# Nanobody mutations at a charged site on CutA

This site on the divalent-cation tolerance protein CutA, from Alphaproteobacteria, posed a problem of mixed chemistry. Acidic and basic side chains shared a helix, while nearby loops set carboxylates among proline, tyrosine and isoleucine. A nanobody had to cover the nonpolar surface without leaving buried charges unpaired. All structures and changes in binding described here were computed, and none was measured.

Target sequence: MTKALLAYTTISDGEEARKLAHLLLTERIIACANILPPHQAIYRDDEDIHEGFEVGLLLKLLPDQETSLRAAIAKYHPYDIPAFLVWDAQTTTQFHEFLKTSCG

Starting nanobody: QVQLVESGGGVVQPGRSLRLSCAASGFISSIYSMGWYRQAPGKQRELVARIYTDNDWTNYADSVKGRFTISRDNSKNTMYLQMNSLKPEDTAVYYCAARLKKKRHPGDLYWGQGTQVTVSS

Predicted structure:
């Protein structure tokens, strides 16, 4: 098994997710984006608890692209402080080759 | 807050064109996206076209691709929807909407009051 990176962020709706995914793919920062179905989000903002809907975005990339991904999220994501969570992942050699040919 | 005022709706025959305008005023410096939505009788409101302020990225509903064009004039804080080859199925109230850049969570859309477009023979 070889190493990959899985990253997660949330965004206002599917069209914003699609725009962000296209920008990241065009810059070859990620190899794949999964735009998840809308979900209810419950969160604290200032003194209150709010409810709304968001779309999750799962990103698949090489570990050495994480710094570039962080910079691109800061540049393109419509939130000032978006959620940005990353996990180390193991993957197959064949899928790792896909990541290598798609990123960088 | 943001105020949005639509204009340009009307009654036209199939195959004709209309151009909708949406003028934005108020606290417009943080507008991140603008778009056109429409709602036909008995149907849910749907996105027709959206344009972003950062790089002119655009998106269209499949039903209007190739016929409608969204654009912005930044100097006038005005968004347009050029609607060509109109069909009876395009009959709806058209709403301008704007979304502001937000800190950590989704912001609400600001809406105009709507303008009626009727395509009938």
């Amino acid at each position: 098994m070889t190493k990959a990176l899985l990253a997660y962020t949330t965004i206002s709706d599917g069209e914003e997710a699609r725009k962000l995914a296209h920008l990241l793919l065009t810059e070859r920062i990620i190899a794949c984006a999964n735009i998840l179905p809308p979900h209810q989000a419950i969160y604290r903002d200032d003194e209150d608890i709010h409810e709304g809907f968001e779309v999750g975005l799962l990103l698949k990339l090489l570990p050495d692209q994480e710094t570039s991904l962080r910079a691109a999220i800061a540049k393109y994501h419509p939130y000032d402080i978006p959620a940005f969570l990353v996990w180390d992942a193991q993957t197959t050699t064949q899928f790792h080759e896909f990541l290598k040919t798609s990123c960088g | 807050q943001v105020q949005l005022v639509e204009s340009g709706g009307g009654v036209v025959q199939p195959g004709r064109s209309l151009r909708l305008s949406c003028a934005a005023s108020g606290f417009i410096s943080s507008i991140y996206s603008m778009g056109w939505y429409r709602q036909a009788p008995g149907k849910q409101r749907e996105l027709v076209a959206r344009i972003y302020t950062d790089n002119d990225w655009t998106n269209y509903a499949d039903s209007v691709k190739g016929r409608f064009t969204i654009s912005r004039d930044n100097s006038k804080n005005t968004m347009y929807l050029q609607m060509n080859s109109l069909k009876p199925e395009d009959t709806a109230v058209y709403y301008c909407a704007a979304r502001l850049k937000k800190k950590r969570h989704p912001g609400d859309l600001y809406w105009g009051q709507g303008t009626q477009v009727t395509v009938s023979s």

Each candidate was made from the best design so far, the parent, and compared with it. Mutations always refer to the nanobody.

1. W57M came out behind the starting design in the prediction. In CDR2, W57 had rested against K19 and H22 of the target helix. The variant could not be placed reliably, but a flexible methionine was plausibly a poor substitute for the broad indole face.

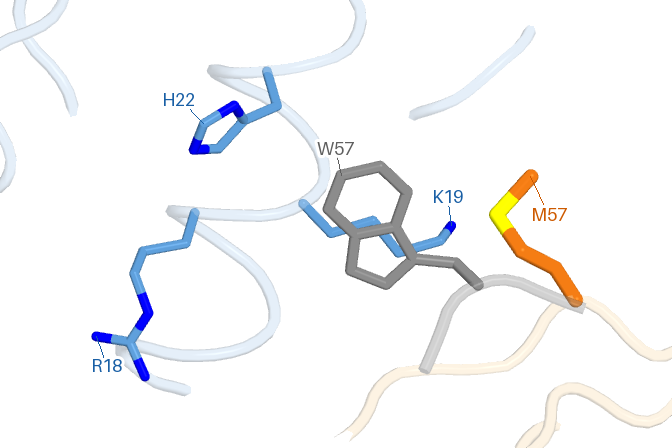
W57M beside target R18, K19 and H22, with the old side chain gray, the new one orange and target residues blue. Each close-up shows one of several predicted models, with close polar atoms joined by dashes; the text follows the consensus of the predictions, so the two can differ.

2. With N55Q+W57Y+R104A, predicted affinity fell. N55 had only grazed target K19 and L23, whereas W57 had covered part of the helix, and R104 in CDR3 had paired with target D45 and leaned on I81. Shrinking the larger side chains may have cost packing, though no mutation could be blamed individually.

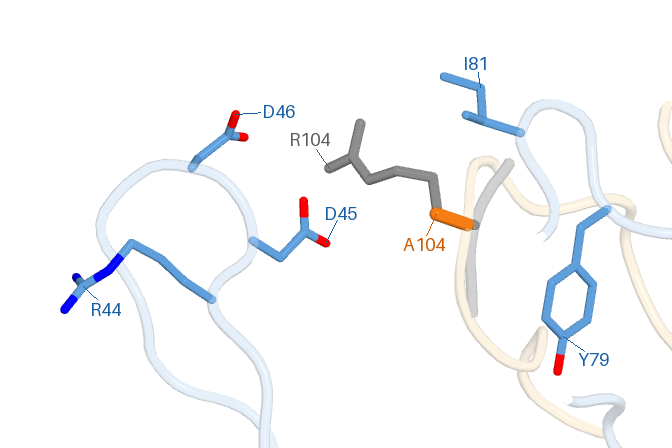
R104A with target D45, Y79 and I81.

3. R104K scored below the parent. Lysine preserved the charge of the arginine that had bridged to target D45, so charge alone seemed insufficient here. No dependable model showed where the lysine went.

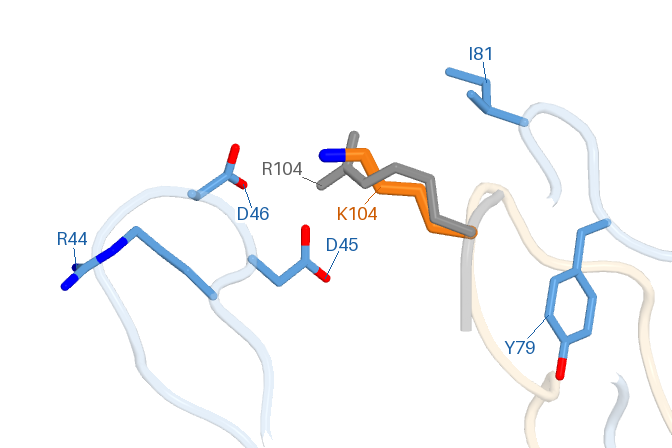
R104K near target D45, D46 and I81.

4. W57E was predicted to impair binding. Glutamate could in principle pair with target K19, but it offered little surface to replace the ring lying on K19 and H22. As with methionine, lost packing was the likely cost.

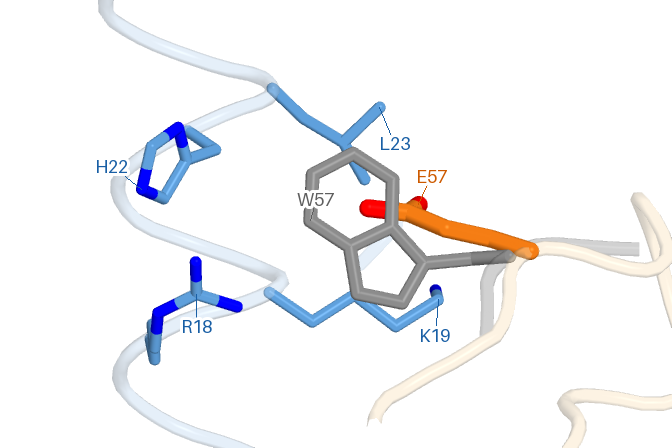
W57E laid onto the parent's pose, with target K19 and H22.

5. Predicted affinity was lower for N55W. The asparagine had sat at the rim, just brushing target K19 and L23. Tryptophan may have been hard to accommodate, but so faint a contact did not explain the result.

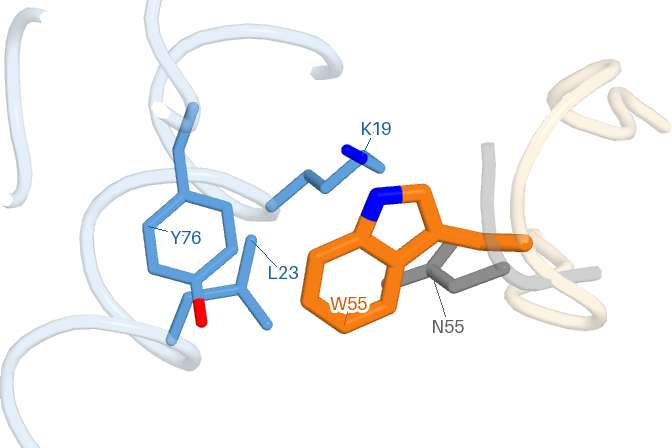
N55W superposed on the parent's pose, near target K19, L23 and Y76.

6. Y52H+D54E+R104K came out behind in the prediction. In CDR2, Y52 had lain against target E16 and K19, and D54 had formed a salt bridge with that lysine. R104K had already been unfavorable alone, so the effect of the other mutations remained unclear.

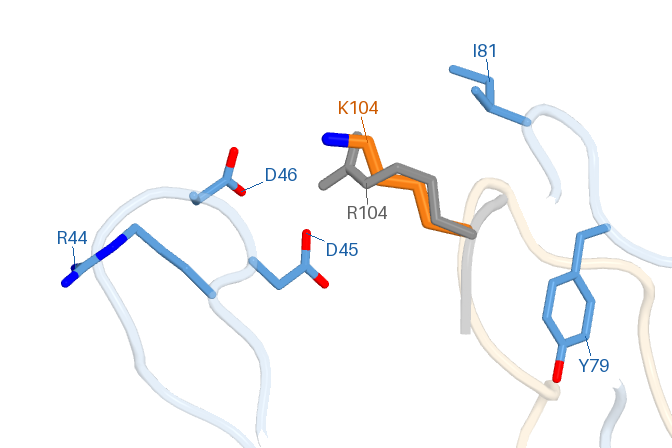
R104K with target R44, D45 and I81.

7. For H105K, predicted affinity fell. The CDR3 histidine had contacted Y43 on a target strand. I suspect a compact ring suited that aromatic neighbor better than a long charged chain, although the variant's binding geometry was uncertain.

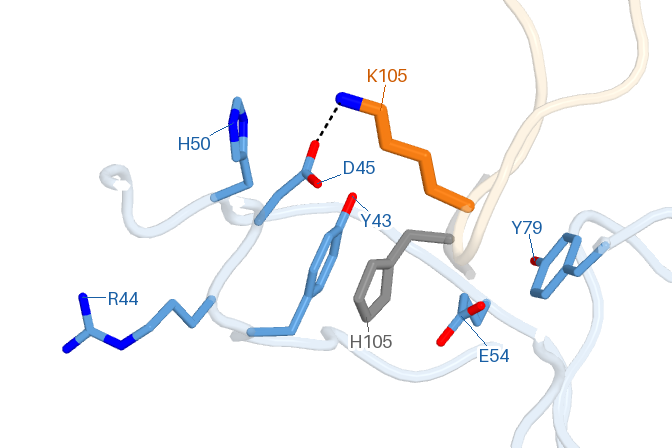
H105K beside target Y43, E54 and Y79.

8. R104W scored below the parent. Tryptophan could not reproduce the salt bridge to target D45, and any packing it offered against target I81 apparently failed to compensate. Its own contacts could not be assigned.

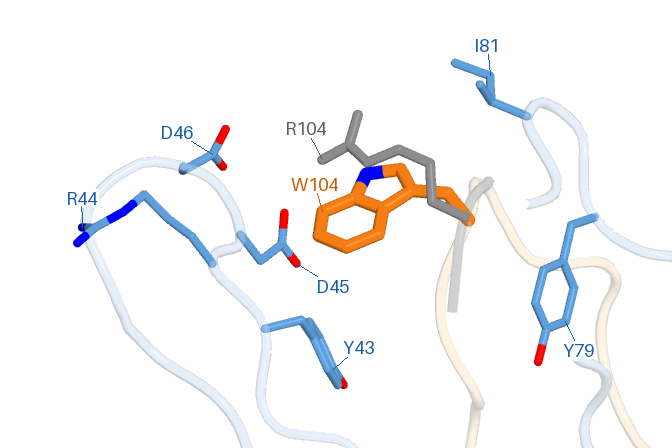
R104W among target Y43, D45 and I81.

9. D54E alone was predicted to impair binding. The charge facing target K19 was retained, but on a side chain longer by a methylene. This suggested that the salt bridge, or the local shape of CDR2, depended on the shorter aspartate.

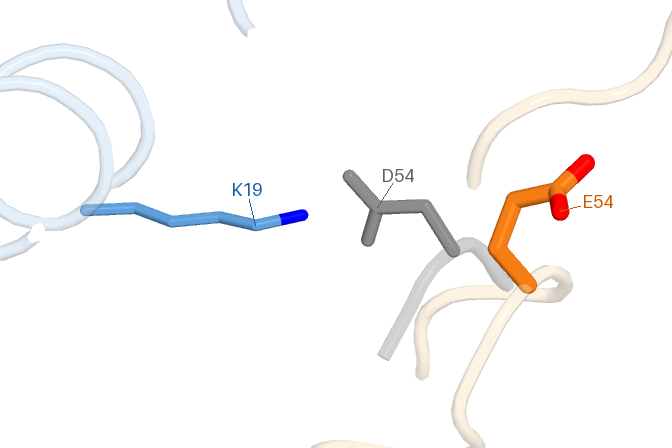
D54E and target K19.

10. Y32L+D54K+R99Y had lower predicted affinity. Y32 in CDR1 had touched target E16 and P78, while R99 in CDR3 had bridged to target D13 and E16. The mutations removed that positive charge and put another where D54 had faced target K19. Poorer charge matching was a reasonable, unproven explanation.

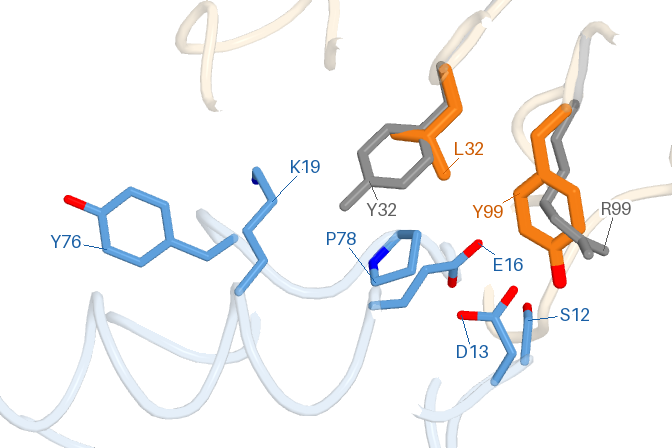
Y32L and R99Y laid onto the parent's pose, with target D13, E16 and P78.

11. R50M+D54Y+P106E came out behind in the prediction. It removed the CDR2 charges that had paired with target D13 and K19. It also put a carboxylate where proline had nestled against target S12, E54 and Y79, possibly repelling that glutamate. These effects could not be separated.

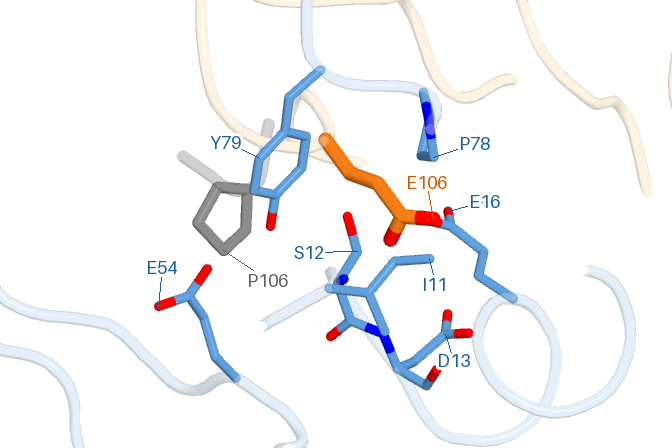
P106E overlaid on the parent's pose, near target S12, E54 and Y79.

12. With N55G, predicted affinity fell. Both removing and enlarging this side chain had now been unfavorable, despite its marginal contact with target K19 and L23. Asparagine may therefore have mattered more to the conformation of CDR2 than to the interface directly.

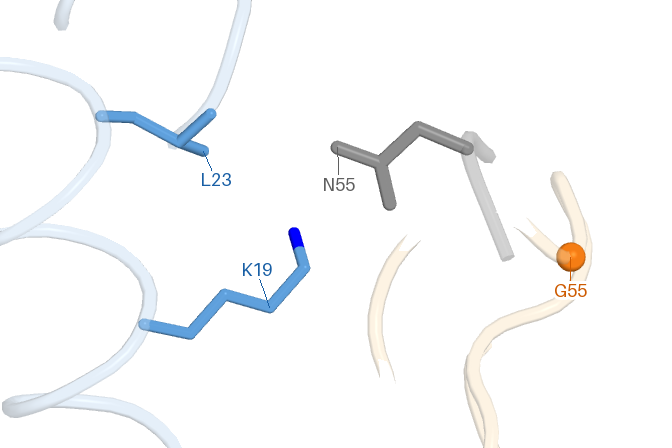
N55G placed on the parent's pose, with target K19 and L23.

13. R50H+K103L+P106I scored below the parent, which was still the starting design. Histidine was unlikely to maintain R50's salt bridge to target D13, and branched isoleucine might have crowded target S12 and Y79. K103 had bonded to target D80 and I81 through its backbone, which leucine could also do. Without a trustworthy pose, the cause stayed open.

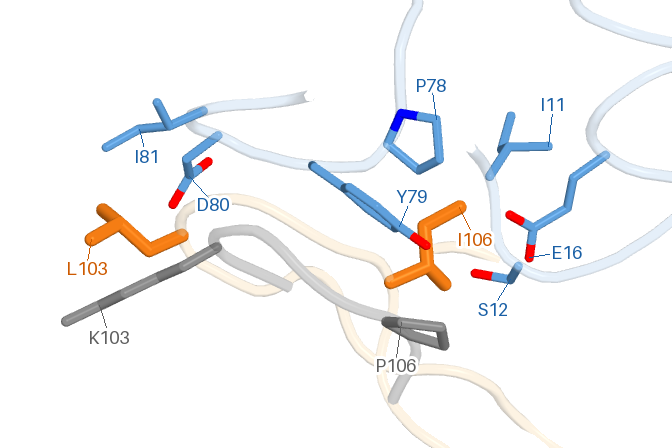
P106I and K103L laid onto the parent's pose, with target S12, Y79, D80 and I81.

14. R104Y scored above the parent. Tyrosine kept the packing against target I81 and gave up the salt bridge to target D45, which nanobody K102 took over. Since lysine and tryptophan had both fared worse than arginine, the phenol ring may have been the size that covered the isoleucine while leaving room for this exchange. Y104 was carried forward.

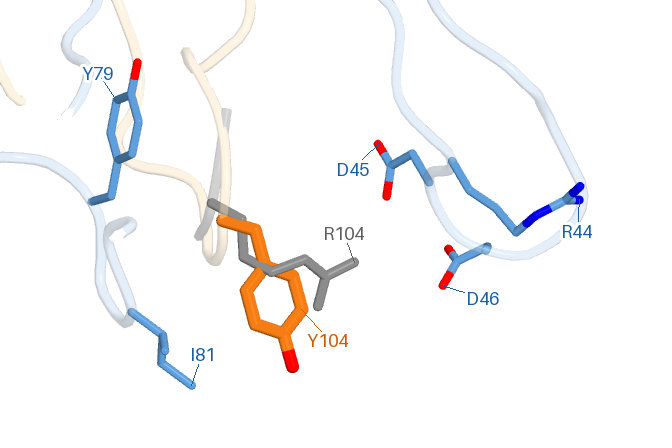
R104Y beside target D45, Y79 and I81.

15. With N59F+K102G+P106A, predicted affinity rose. F59 lost asparagine's hydrogen bond to target E15 but still lay against it. G102 gave up the salt bridge to target D45 while keeping its main-chain bond to target D80. A106 stayed against target S12 and exchanged proline's packing on target E54 and Y79 for backbone hydrogen bonds, perhaps helped by the amide hydrogen that proline lacks. Elsewhere, W57 reached target L23 and H105 hydrogen-bonded to target E54, while R99 lost its bridge to target E16 and K103 its packing on target I81. The mutations were kept together, and none could be credited alone.

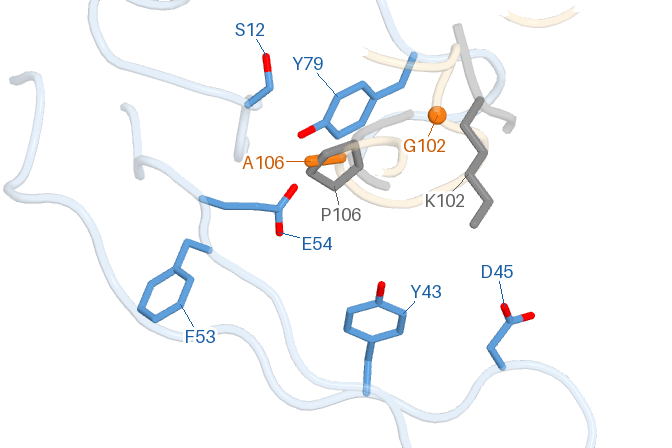
P106A and K102G with target S12, D45, E54 and Y79.

16. S33W was predicted to improve binding. The CDR1 serine had made no consistent contact, whereas tryptophan lay against target E16 and hydrogen-bonded to it. An indole can cover a glutamate's methylenes while satisfying its carboxylate, which probably helped. R99 regained its bridge to target E16, and W57 gained a hydrogen bond to target E15 and packing on H22 as it left L23. Nanobody L47 and Y52 lost their packing on target E15 and E16, respectively. W33 was retained.

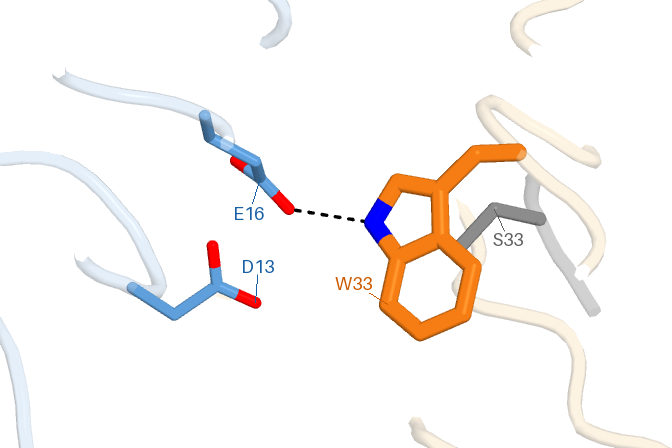
S33W with target D13 and E16.

The best design overall carried S33W+N59F+K102G+R104Y+P106A. Its predicted affinity was far higher than that of the start, and its interface was modelled with confidence.

Final nanobody: QVQLVESGGGVVQPGRSLRLSCAASGFISSIYWMGWYRQAPGKQRELVARIYTDNDWTFYADSVKGRFTISRDNSKNTMYLQMNSLKPEDTAVYYCAARLKGKYHAGDLYWGQGTQVTVSS

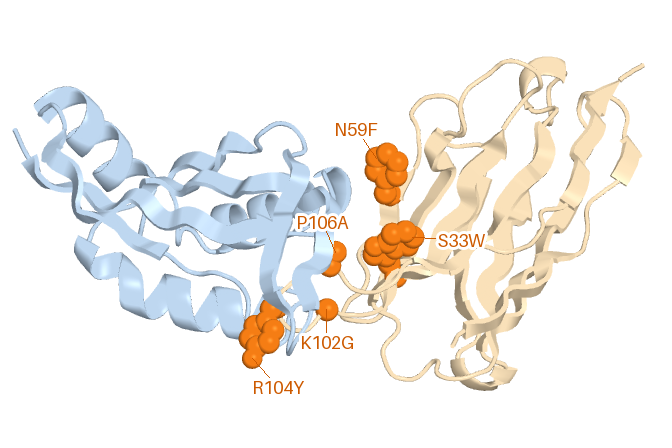
The whole final complex, with the target pale blue, the nanobody pale orange and side chains that differ from the start as orange spheres.

Along the target helix, the predictions favored aromatic side chains: Y32 and W33 against target E16, Y52 and W57 against target K19, and F59 against target E15. Matched charges accompanied these rings, with R50 and R99 facing target D13, R99 also reaching target E16, and a short aspartate at nanobody position 54 meeting target K19.

In CDR3, they favored main-chain hydrogen bonds from positions 102 and 103 to the target's D80–I81 segment, tyrosine at 104 over target I81, and histidine at 105 against target Y43. Glycine at 102 and alanine at 106 suited this arrangement, although they and F59 were supported only as a set.

The predictions argued against trading nanobody W57 or H105 for flexible chains, lengthening D54, putting glycine or tryptophan at 55, or using lysine or tryptophan at 104. Combinations that removed R50 or R99 also came out behind.